# A nanobody against ribosomal protein eL18

## The target and its site

Our target is eL18, a protein of the large ribosomal subunit, from an unclassified member of Candidatus Micrarchaeota. The site spans helices near its two ends and the strands and loops beside them.

The target sequence, which may cover just one domain, is: MVKKGPENIQTRKLAANLEATGRKNKSGLWERVASILNKPSRSRCEVNLDRLDKITKEGDTAVVAGKILGNGALTHKLTIAYWKASASALEKIKASGSKAMTLAEMAEKNPKGSKTILVK

Our starting nanobody, numbered sequentially like the target, is: QVQLVESGGGLVQAGGSLRLSCAASGSLFDLLNFGWYRQAPGKQRELVAAIDTDGGTNYADSVKGRFTLSRDNAKNTVYLQMNSLKPEDTAVYYCNVMTSRDYWGQGTQVTVSS

Structure prediction before any mutation:
């Protein structure tokens, strides 16, 4: 019997790490992100830059519990953490002057998950 | 943390081929996007090719059709196949993870003679 969970062992390791961070720091954000990553991959969002731009403002920190896709553009600077991103999306994020990092990197720098917008 | 080592550079005649390798150590290789960058003397470093976690690639116009980027997740390695090399491709080539980190290794020198 196959347990529910992520298809990729490295995604499982990431989710476990984020869950531990959330529990240690009493962060609902990281526990919620870990929960999303523990679901099958098709349950995770796929977000284009147009949508990301529409729901954010200059200087926001966005935590994307899914994959960022490259359609559209960012019109303001963001700090973005993500599970996965297409090559074109990352290129556009960097070209806009925004900062991109992995979820693991963000959790290390912001273990409480403060002042973030969860994109699911 | 991931550590990256570039290799495979060298001296080659115009029209020739080289294959660069980027060996990664550390965890989470499958979840990382990688880019190959190059820097010629007196020029800014430029992105020449990028590969995402699903194998999707993007190339600079100057190298489209000549360079092919691939990844081997079993070996934690990214490859840049460079064909039809031109003297203009002469540079130090670097691989890096496509995040906001500002760490660069030594790179690997590619020299294309006419």
């Amino acid at each position: 019997m196959v347990k529910k969970g992520p298809e990729n062992i490295q995604t499982r390791k990431l989710a476990a790490n984020l869950e531990a961070t959330g529990r240690k720091n009493k962060s609902g954000l990281w526990e919620r992100v870990a929960s999303i990553l523990n679901k099958p991959s098709r349950s995770r969002c796929e977000v284009n830059l147009d949508r990301l731009d529409k729901i954010t403002k200059e200087g926001d920190t966005a935590v994307v519990a899914g994959k960022i896709l490259g359609n559209g553009a960012l019109t303001h600077k963001l700090t973005i953490a993500y599970w996965k991103a297409s090559a074109s999306a990352l290129e556009k994020i960097k070209a806009s002057g925004s900062k991109a990092m992995t979820l693991a990197e963000m959790a290390e720098k912001n273990p409480k998950g403060s002042k973030t917008i969860l994109v699911k | 943390q991931v550590q990256l080592v570039e290799s495979g550079g060298g001296l080659v005649q115009a029209g020739g081929s080289l294959r660069l390798s980027c060996a990664a150590s550390g965890s989470l290789f499958d979840l990382l996007n990688f880019g190959w960058y190059r820097q010629a003397p007196g020029k800014q470093r430029e992105l020449v090719a990028a590969i995402d976690t699903d194998g999707g690639t993007n190339y600079a116009d100057s190298v489209k059709g000549r360079f092919t980027l691939s990844r081997d997740n079993a070996k934690n390695t990214v490859y840049l196949q460079m064909n039809s090399l031109k003297p203009e491709d002469t540079a130090v080539y670097y691989c890096n993870v496509m995040t906001s980190r500002d760490y660069w290794g030594q790179g690997t020198q590619v020299t294309v003679s006419s």

The binder's CDR1 lies mainly against the helix carrying target Q10 and L14. CDR2 meets target K67 and the stretch from K84 to E91, while CDR3 runs past L90 and K94 toward E105.

Every structure and outcome here comes from computer prediction, with no assay behind it. Each design makes replacements in the best binder so far, which we call the template.

## CDR2 and the target's lysine pair

We begin with L31->I/D54->W, and the predicted effect on binding is strongly unfavorable. In the template, binder L31 in CDR1 rests against target Q10 and L14, and D54 in CDR2 forms salt bridges with target K67 and K84. The variant has no reliable bound structure, and this design alone cannot apportion the blame.

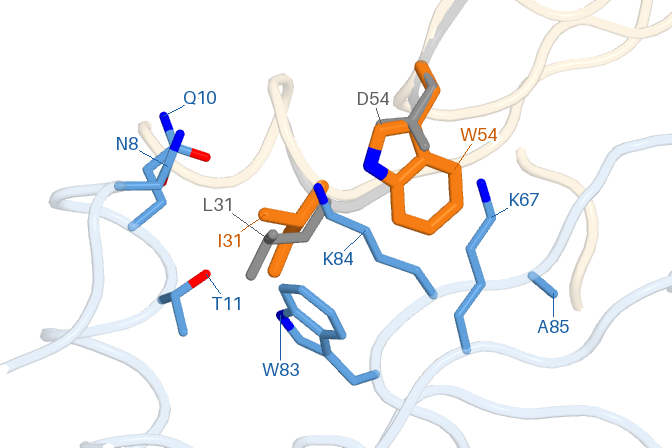
L31->I/D54->W is laid onto the template's pose near target Q10, K67 and K84, with old side chains gray, new ones orange and target residues blue. Each close-up shows one of several predicted models, with close polar atoms joined by dashes; the text goes by what most predictions agree on, which may be fewer bonds.

The likely effect of D54->L is that binding gets much weaker. Leucine is close to aspartate in shape but has no charge to offer the target's two lysines. No trustworthy complex emerges, which suggests that the salt bridges help hold CDR2 in place.

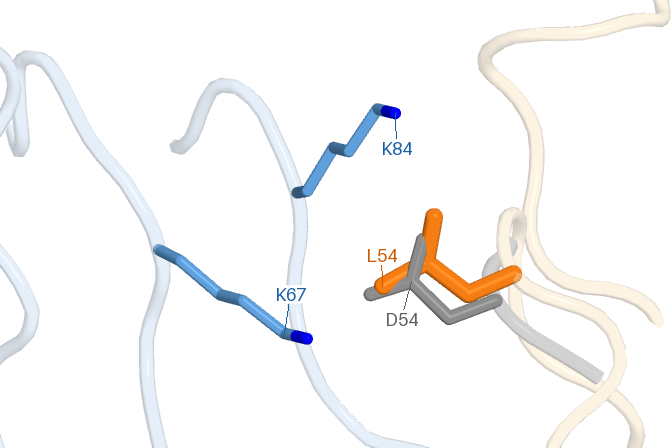
D54->L is shown with target K67 and K84.

Relative to the template, D54->W alone probably binds far worse. Tryptophan puts a large, neutral ring where the carboxylate met target K67 and K84, and the binder's placement becomes uncertain. This replacement is therefore enough to account for the first design's result, leaving the effect of isoleucine at 31 unknown.

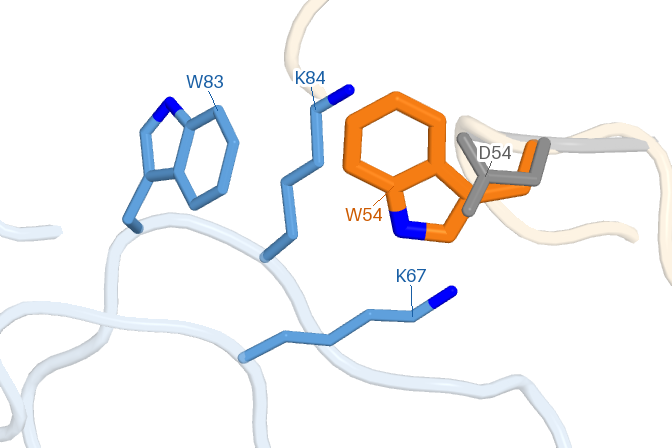
D54->W is laid onto the template's pose beside target K67, W83 and K84.

For I51->M/T53->Y, the predicted affinity declines sharply. Both positions are in CDR2, where I51 only grazes target A87 and T53 leans on target K84. Tyrosine might crowd that lysine, or methionine might disturb the loop's support, but with two changes and no dependable structure we cannot tell.

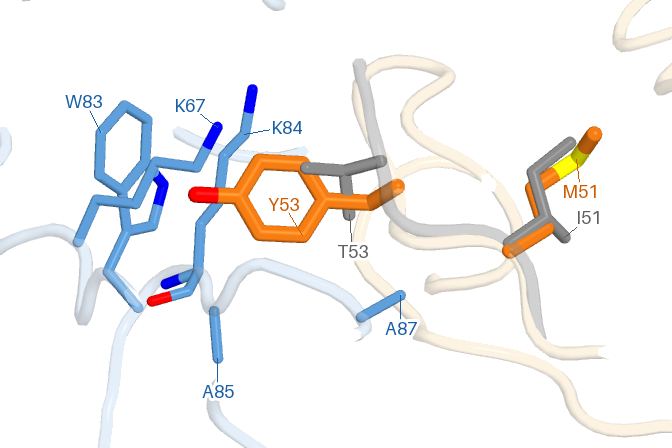
I51->M/T53->Y is laid onto the template's pose near target K84, A85 and A87.

## The flanks of the site

In CDR1, L28->I is predicted to underperform the template by a wide margin. Binder L28 lies against target Q10 and hydrogen-bonds to it through the backbone, whereas the variant finds no settled position. Isoleucine branches closer to the backbone and may alter the loop's shape, though the contacts hardly explain so large a loss.

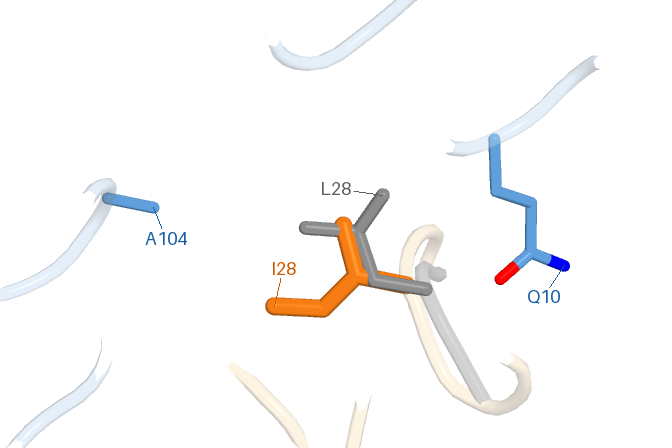
L28->I is shown with target Q10 and A104.

Next to the template, G56->V/N58->D is expected to bind worse. In CDR2, G56 just brushes target A87, and N58 hydrogen-bonds to target E91. Aspartate would bring a negative charge up to that glutamate, and valine would restrict a flexible backbone. Either could matter, and the modelled complex is too uncertain to decide between them.

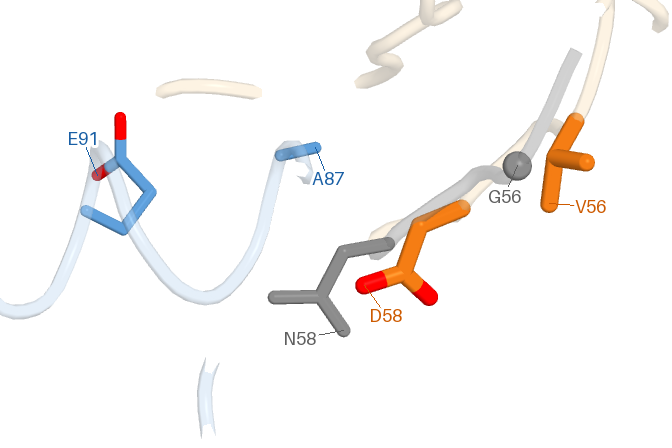
G56->V/N58->D is shown with target A87 and E91.

For M98->L in CDR3, the computed verdict on binding is unfavorable. The methionine sits against target L90, with a backbone hydrogen bond to target Y82. Leucine is also hydrophobic, yet it yields no convincing complex. Perhaps its shorter, branched side chain fits less well than a flexible, unbranched one.

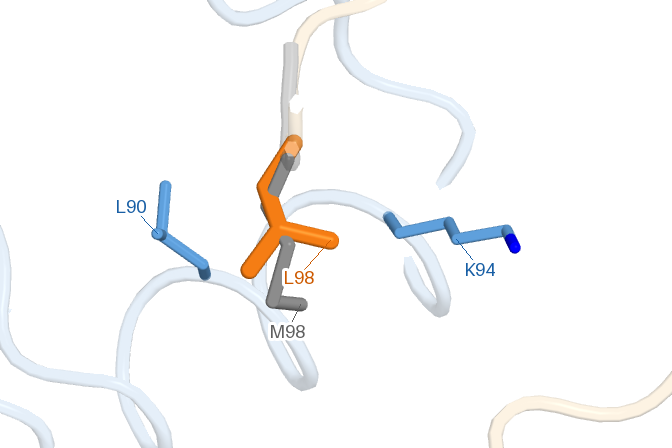
M98->L is shown with target L90 and K94.

## Around target Q10, K84 and E105

The likely effect of L31->D is that binding gets neither stronger nor weaker. Leucine's packing on target Q10 and L14 shrinks to a glancing contact with Q10, and binder F29 and D30 lose their backbone hydrogen bonds to Q10. Meanwhile, binder N58 settles against target A87 and S88, and S100 against target M101, which may compensate. We keep the template.

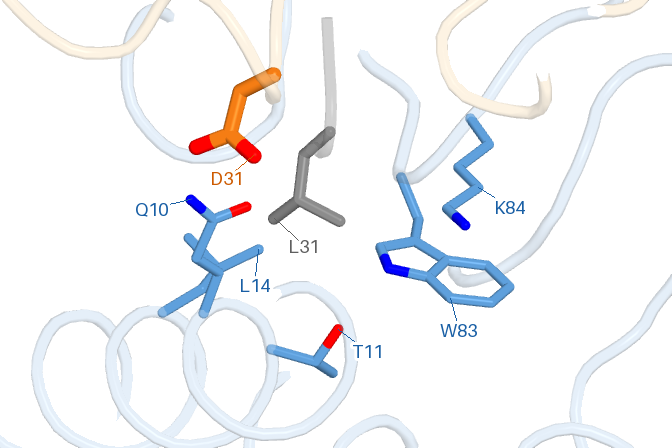
L31->D is shown with target Q10, T11, L14, W83 and K84.

Relative to the template, L31->V probably binds much worse. The packing on target Q10 and L14 gives way to an unresolved binding mode. Since aspartate is tolerated, lost hydrophobic contact is an unlikely explanation. Shape may matter more: leucine and aspartate both branch at the gamma carbon, while valine branches right beside the backbone.

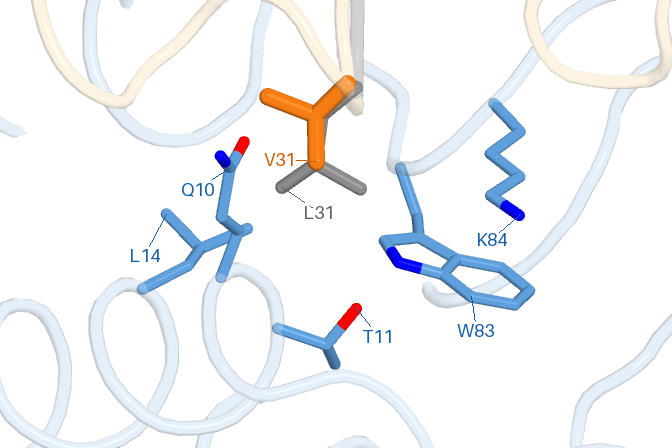
L31->V is laid onto the template's pose near target Q10, L14 and W83.

For D54->I, the predicted affinity falls steeply. Isoleucine cannot form the salt bridges to target K67 and K84, and no credible complex appears. Leucine, tryptophan and isoleucine differ in shape but fare alike, so the missing negative charge is the simplest explanation.

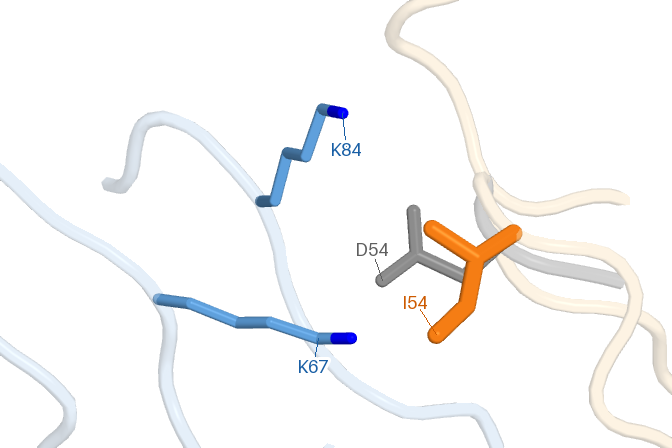
D54->I is laid onto the template's pose beside target K67 and K84.

The L31->Y/R101->G design ranks far below the template in predicted binding. It puts a bulky ring where leucine meets target Q10 and L14, and removes the CDR3 arginine that lies along target E105 and forms a salt bridge with it. Two separate parts of the interface change at once, so we cannot say which leaves the binder without a clear pose.

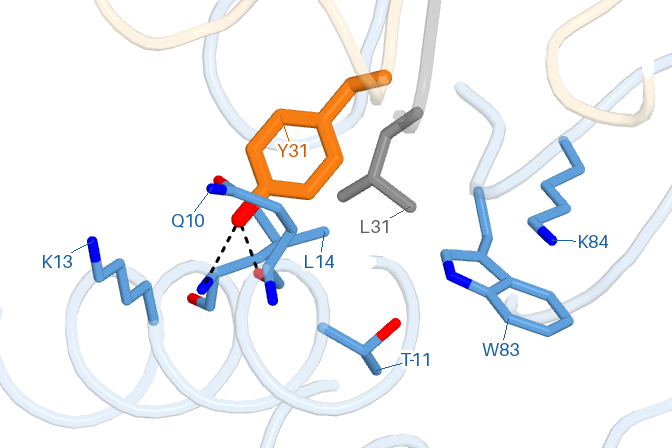
L31->Y is shown near target Q10, K13, L14 and W83.

## CDR3 and its neighboring loops

Next to the template, L32->T/S100->Y is expected to bind about equally well. In CDR1, L32 skims target T102, and threonine makes no lasting contact. In CDR3, tyrosine keeps serine's backbone-to-backbone hydrogen bond with target A100, loses the side-chain one, and spreads across target K99, M101, E105 and K109. The extra contact brings this pair no net gain, and the template stays.

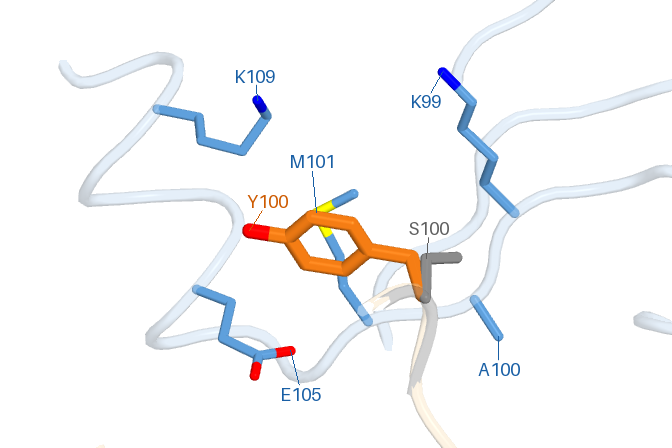
S100->Y is shown with target K99, A100, M101, E105 and K109.

For M98->Q, the computed verdict on binding is strongly favorable. Glutamine still rests on target L90, although the backbone hydrogen bond to Y82 goes. Binder S100 exchanges its bonds to target A100 for packing on M101 and a hydrogen bond to E105, and framework L47 leaves target E91.

These shifts do not obviously explain the size of the gain. Glutamine retains methionine's unbranched reach, and its polar tip may better suit a spot near target E91 and K94. This design becomes the template.

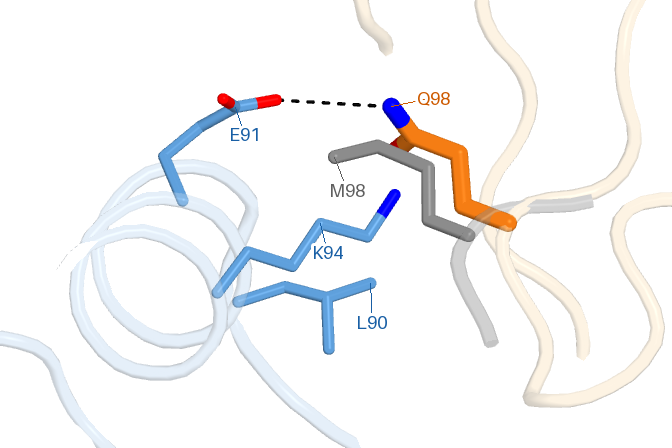
M98->Q is shown with target L90, E91 and K94.

The likely effect of D52->S is that binding gets far weaker. This CDR2 aspartate nestles against target S86 and A87 and hydrogen-bonds to the backbone of A87. With serine, the complex is no longer well defined. Carboxylates are good partners for exposed backbone NH groups at the start of a helix, and serine may be too short or too weak an acceptor to substitute.

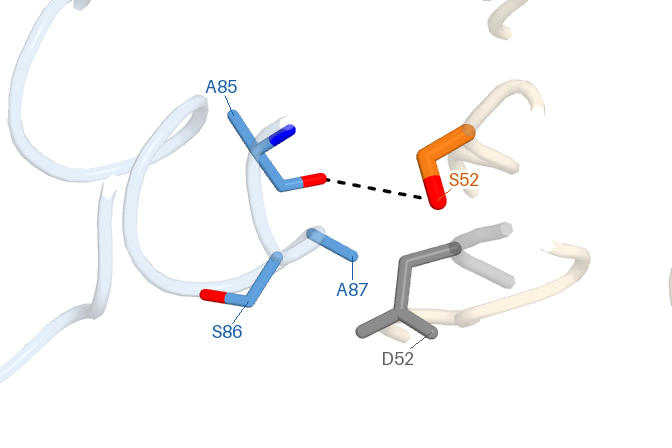
D52->S is shown with target A85, S86 and A87.

Relative to the template, L31->F/T53->E probably binds far worse. Binder L31 now touches target W83 as well as Q10 and L14, and T53 still leans on target K84. Glutamate beside a lysine sounds attractive, but it would also sit between the binder's own D52 and D54, and phenylalanine may be too large. No reliable structure emerges, and neither replacement is tested alone.

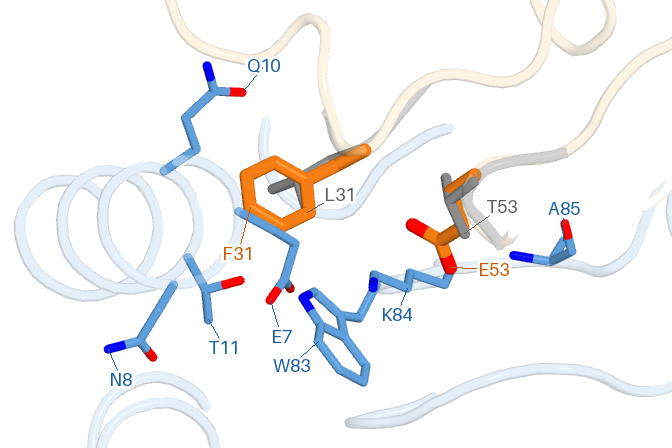
L31->F/T53->E is laid onto the template's pose near target Q10, W83 and K84.

For T99->H, the predicted affinity improves. This CDR3 threonine has only faint contact with target A100, T102 and E105. Histidine packs against A100 and hydrogen-bonds to E105, so its longer, polar side chain seems to bridge a gap.

Binder Q98 also gains packing on target A87 and a hydrogen bond to its backbone, and L47 returns to target E91. Binder L28, L31 and S100 lose contact with target L14, W83 and M101, respectively. We carry H99 forward with Q98.

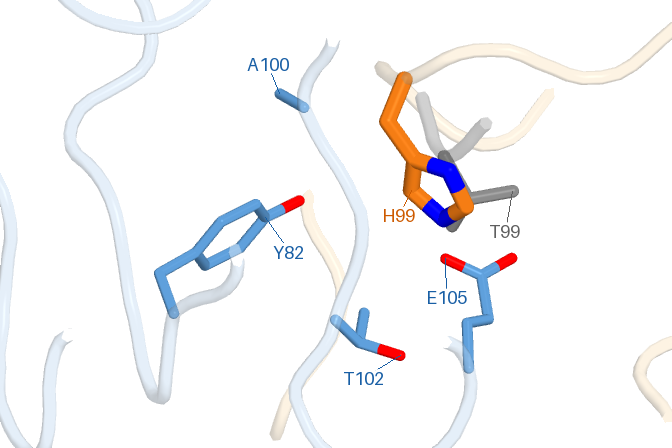
T99->H is shown with target Y82, A100, T102 and E105.

## The helices bearing target Q10 and E91

With F29->P, predicted binding falls well short of the template's. Binder F29 hydrogen-bonds to target Q10 through its backbone. Proline has no backbone NH and restricts the loop's shape, and it also removes a ring that may support CDR1. Any of these could explain why the variant has no secure placement.

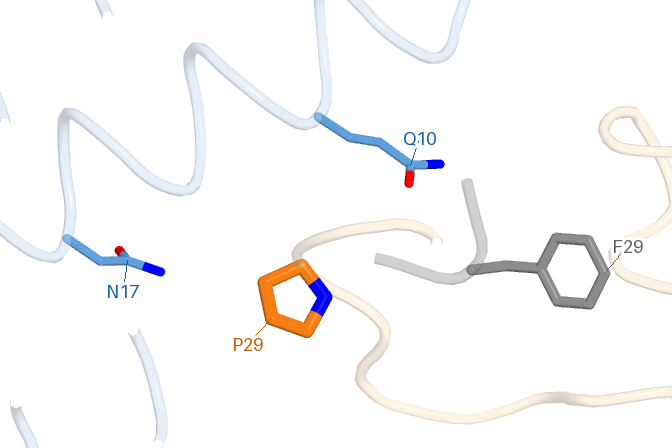
F29->P is laid onto the template's pose beside target Q10 and N17.

Next to the template, D30->S/N58->L is expected to bind better. In CDR1, D30 lies against target Q10 and makes a backbone hydrogen bond to it. Serine keeps that bond, adds one from its side chain, and packs against target E7, where removing a negative charge may help.

In CDR2, N58 by now scarcely reaches target A87 and E91, whereas leucine packs against both. Binder R101 also gains a hydrogen bond to the backbone of target K94. We cannot divide the credit between the replacements, and both enter the template.

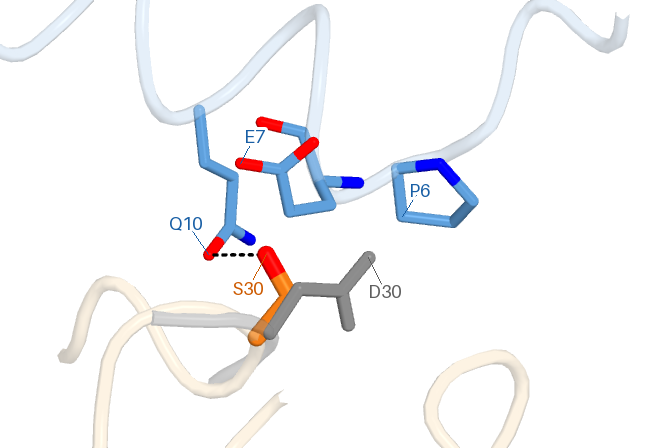
D30->S is shown with target P6, E7 and Q10.

For Q98->L, the computed verdict on binding is strongly unfavorable. In this template, glutamine packs against target A87 and L90 and hydrogen-bonds to E91 and the backbone of A87, while its own backbone bonds to K94. Leucine keeps only the L90 contact. Binder H99 also loses its packing on target M101, and R101 its bond to K94. Leucine has now trailed both methionine and glutamine, suggesting that this position rewards unbranched reach, ideally with a polar tip.

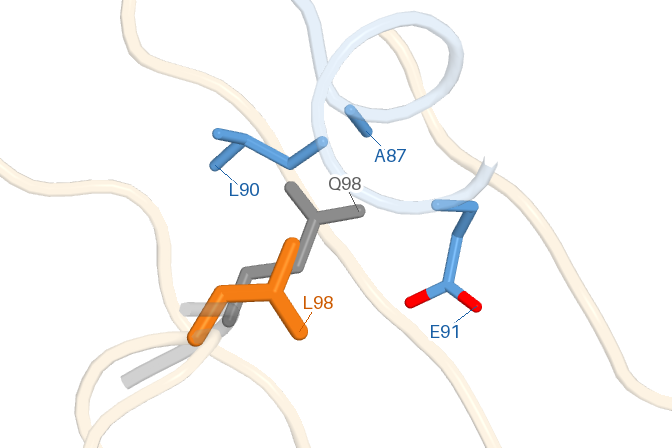
Q98->L is shown with target A87, L90 and E91.

## What this target wants

The best design carries D30->S/N58->L/M98->Q/T99->H. It is predicted to bind far better than the starting nanobody, and its interface is modelled with confidence.

Its sequence is: QVQLVESGGGLVQAGGSLRLSCAASGSLFSLLNFGWYRQAPGKQRELVAAIDTDGGTLYADSVKGRFTLSRDNAKNTVYLQMNSLKPEDTAVYYCNVQHSRDYWGQGTQVTVSS

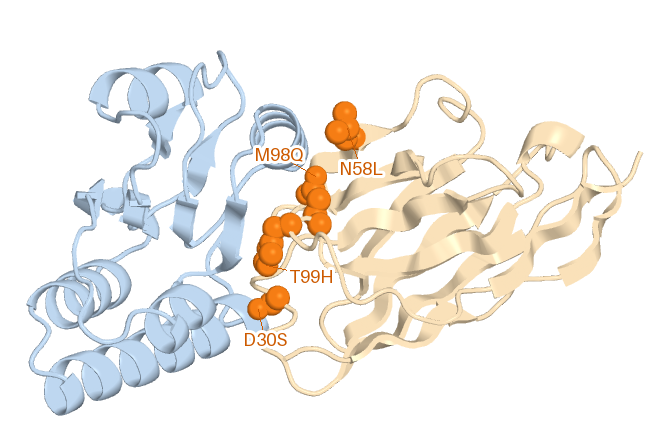
The whole final complex has the target in pale blue, the binder in pale orange, and side chains that differ from the start as orange spheres.

In CDR2, the predictions favor two aspartates: D54 between target K67 and K84, and D52 against the backbone of target A87. Beside them, T53 rests on target K84, and leucine at 58 covers target A87 and E91, although its benefit is seen only together with S30.

In CDR3, they favor polar side chains with enough reach. Glutamine at 98, the largest single gain, lies on target L90 and hydrogen-bonds to A87 and E91. Histidine at 99 packs against target A100 and M101 and bonds to Y82 and E105. Binder R101 and framework Y37 add hydrogen bonds around target K94.

In CDR1, they favor a loop that wraps target Q10, with leucine at 28, the backbone of F29, and a small hydroxyl side chain at 30. Position 31 takes leucine or, with no gain, aspartate.

The predictions argue against hydrophobic residues at 54, serine at 52, leucine at 98, proline at 29, isoleucine at 28 and valine at 31. Aromatic rings at 31 or 53 fare poorly too, but appear only alongside other replacements. Overall, the modelled site favors well-placed charges and hydrogen bonds, and swapping one hydrophobic side chain for a similar one is often costly.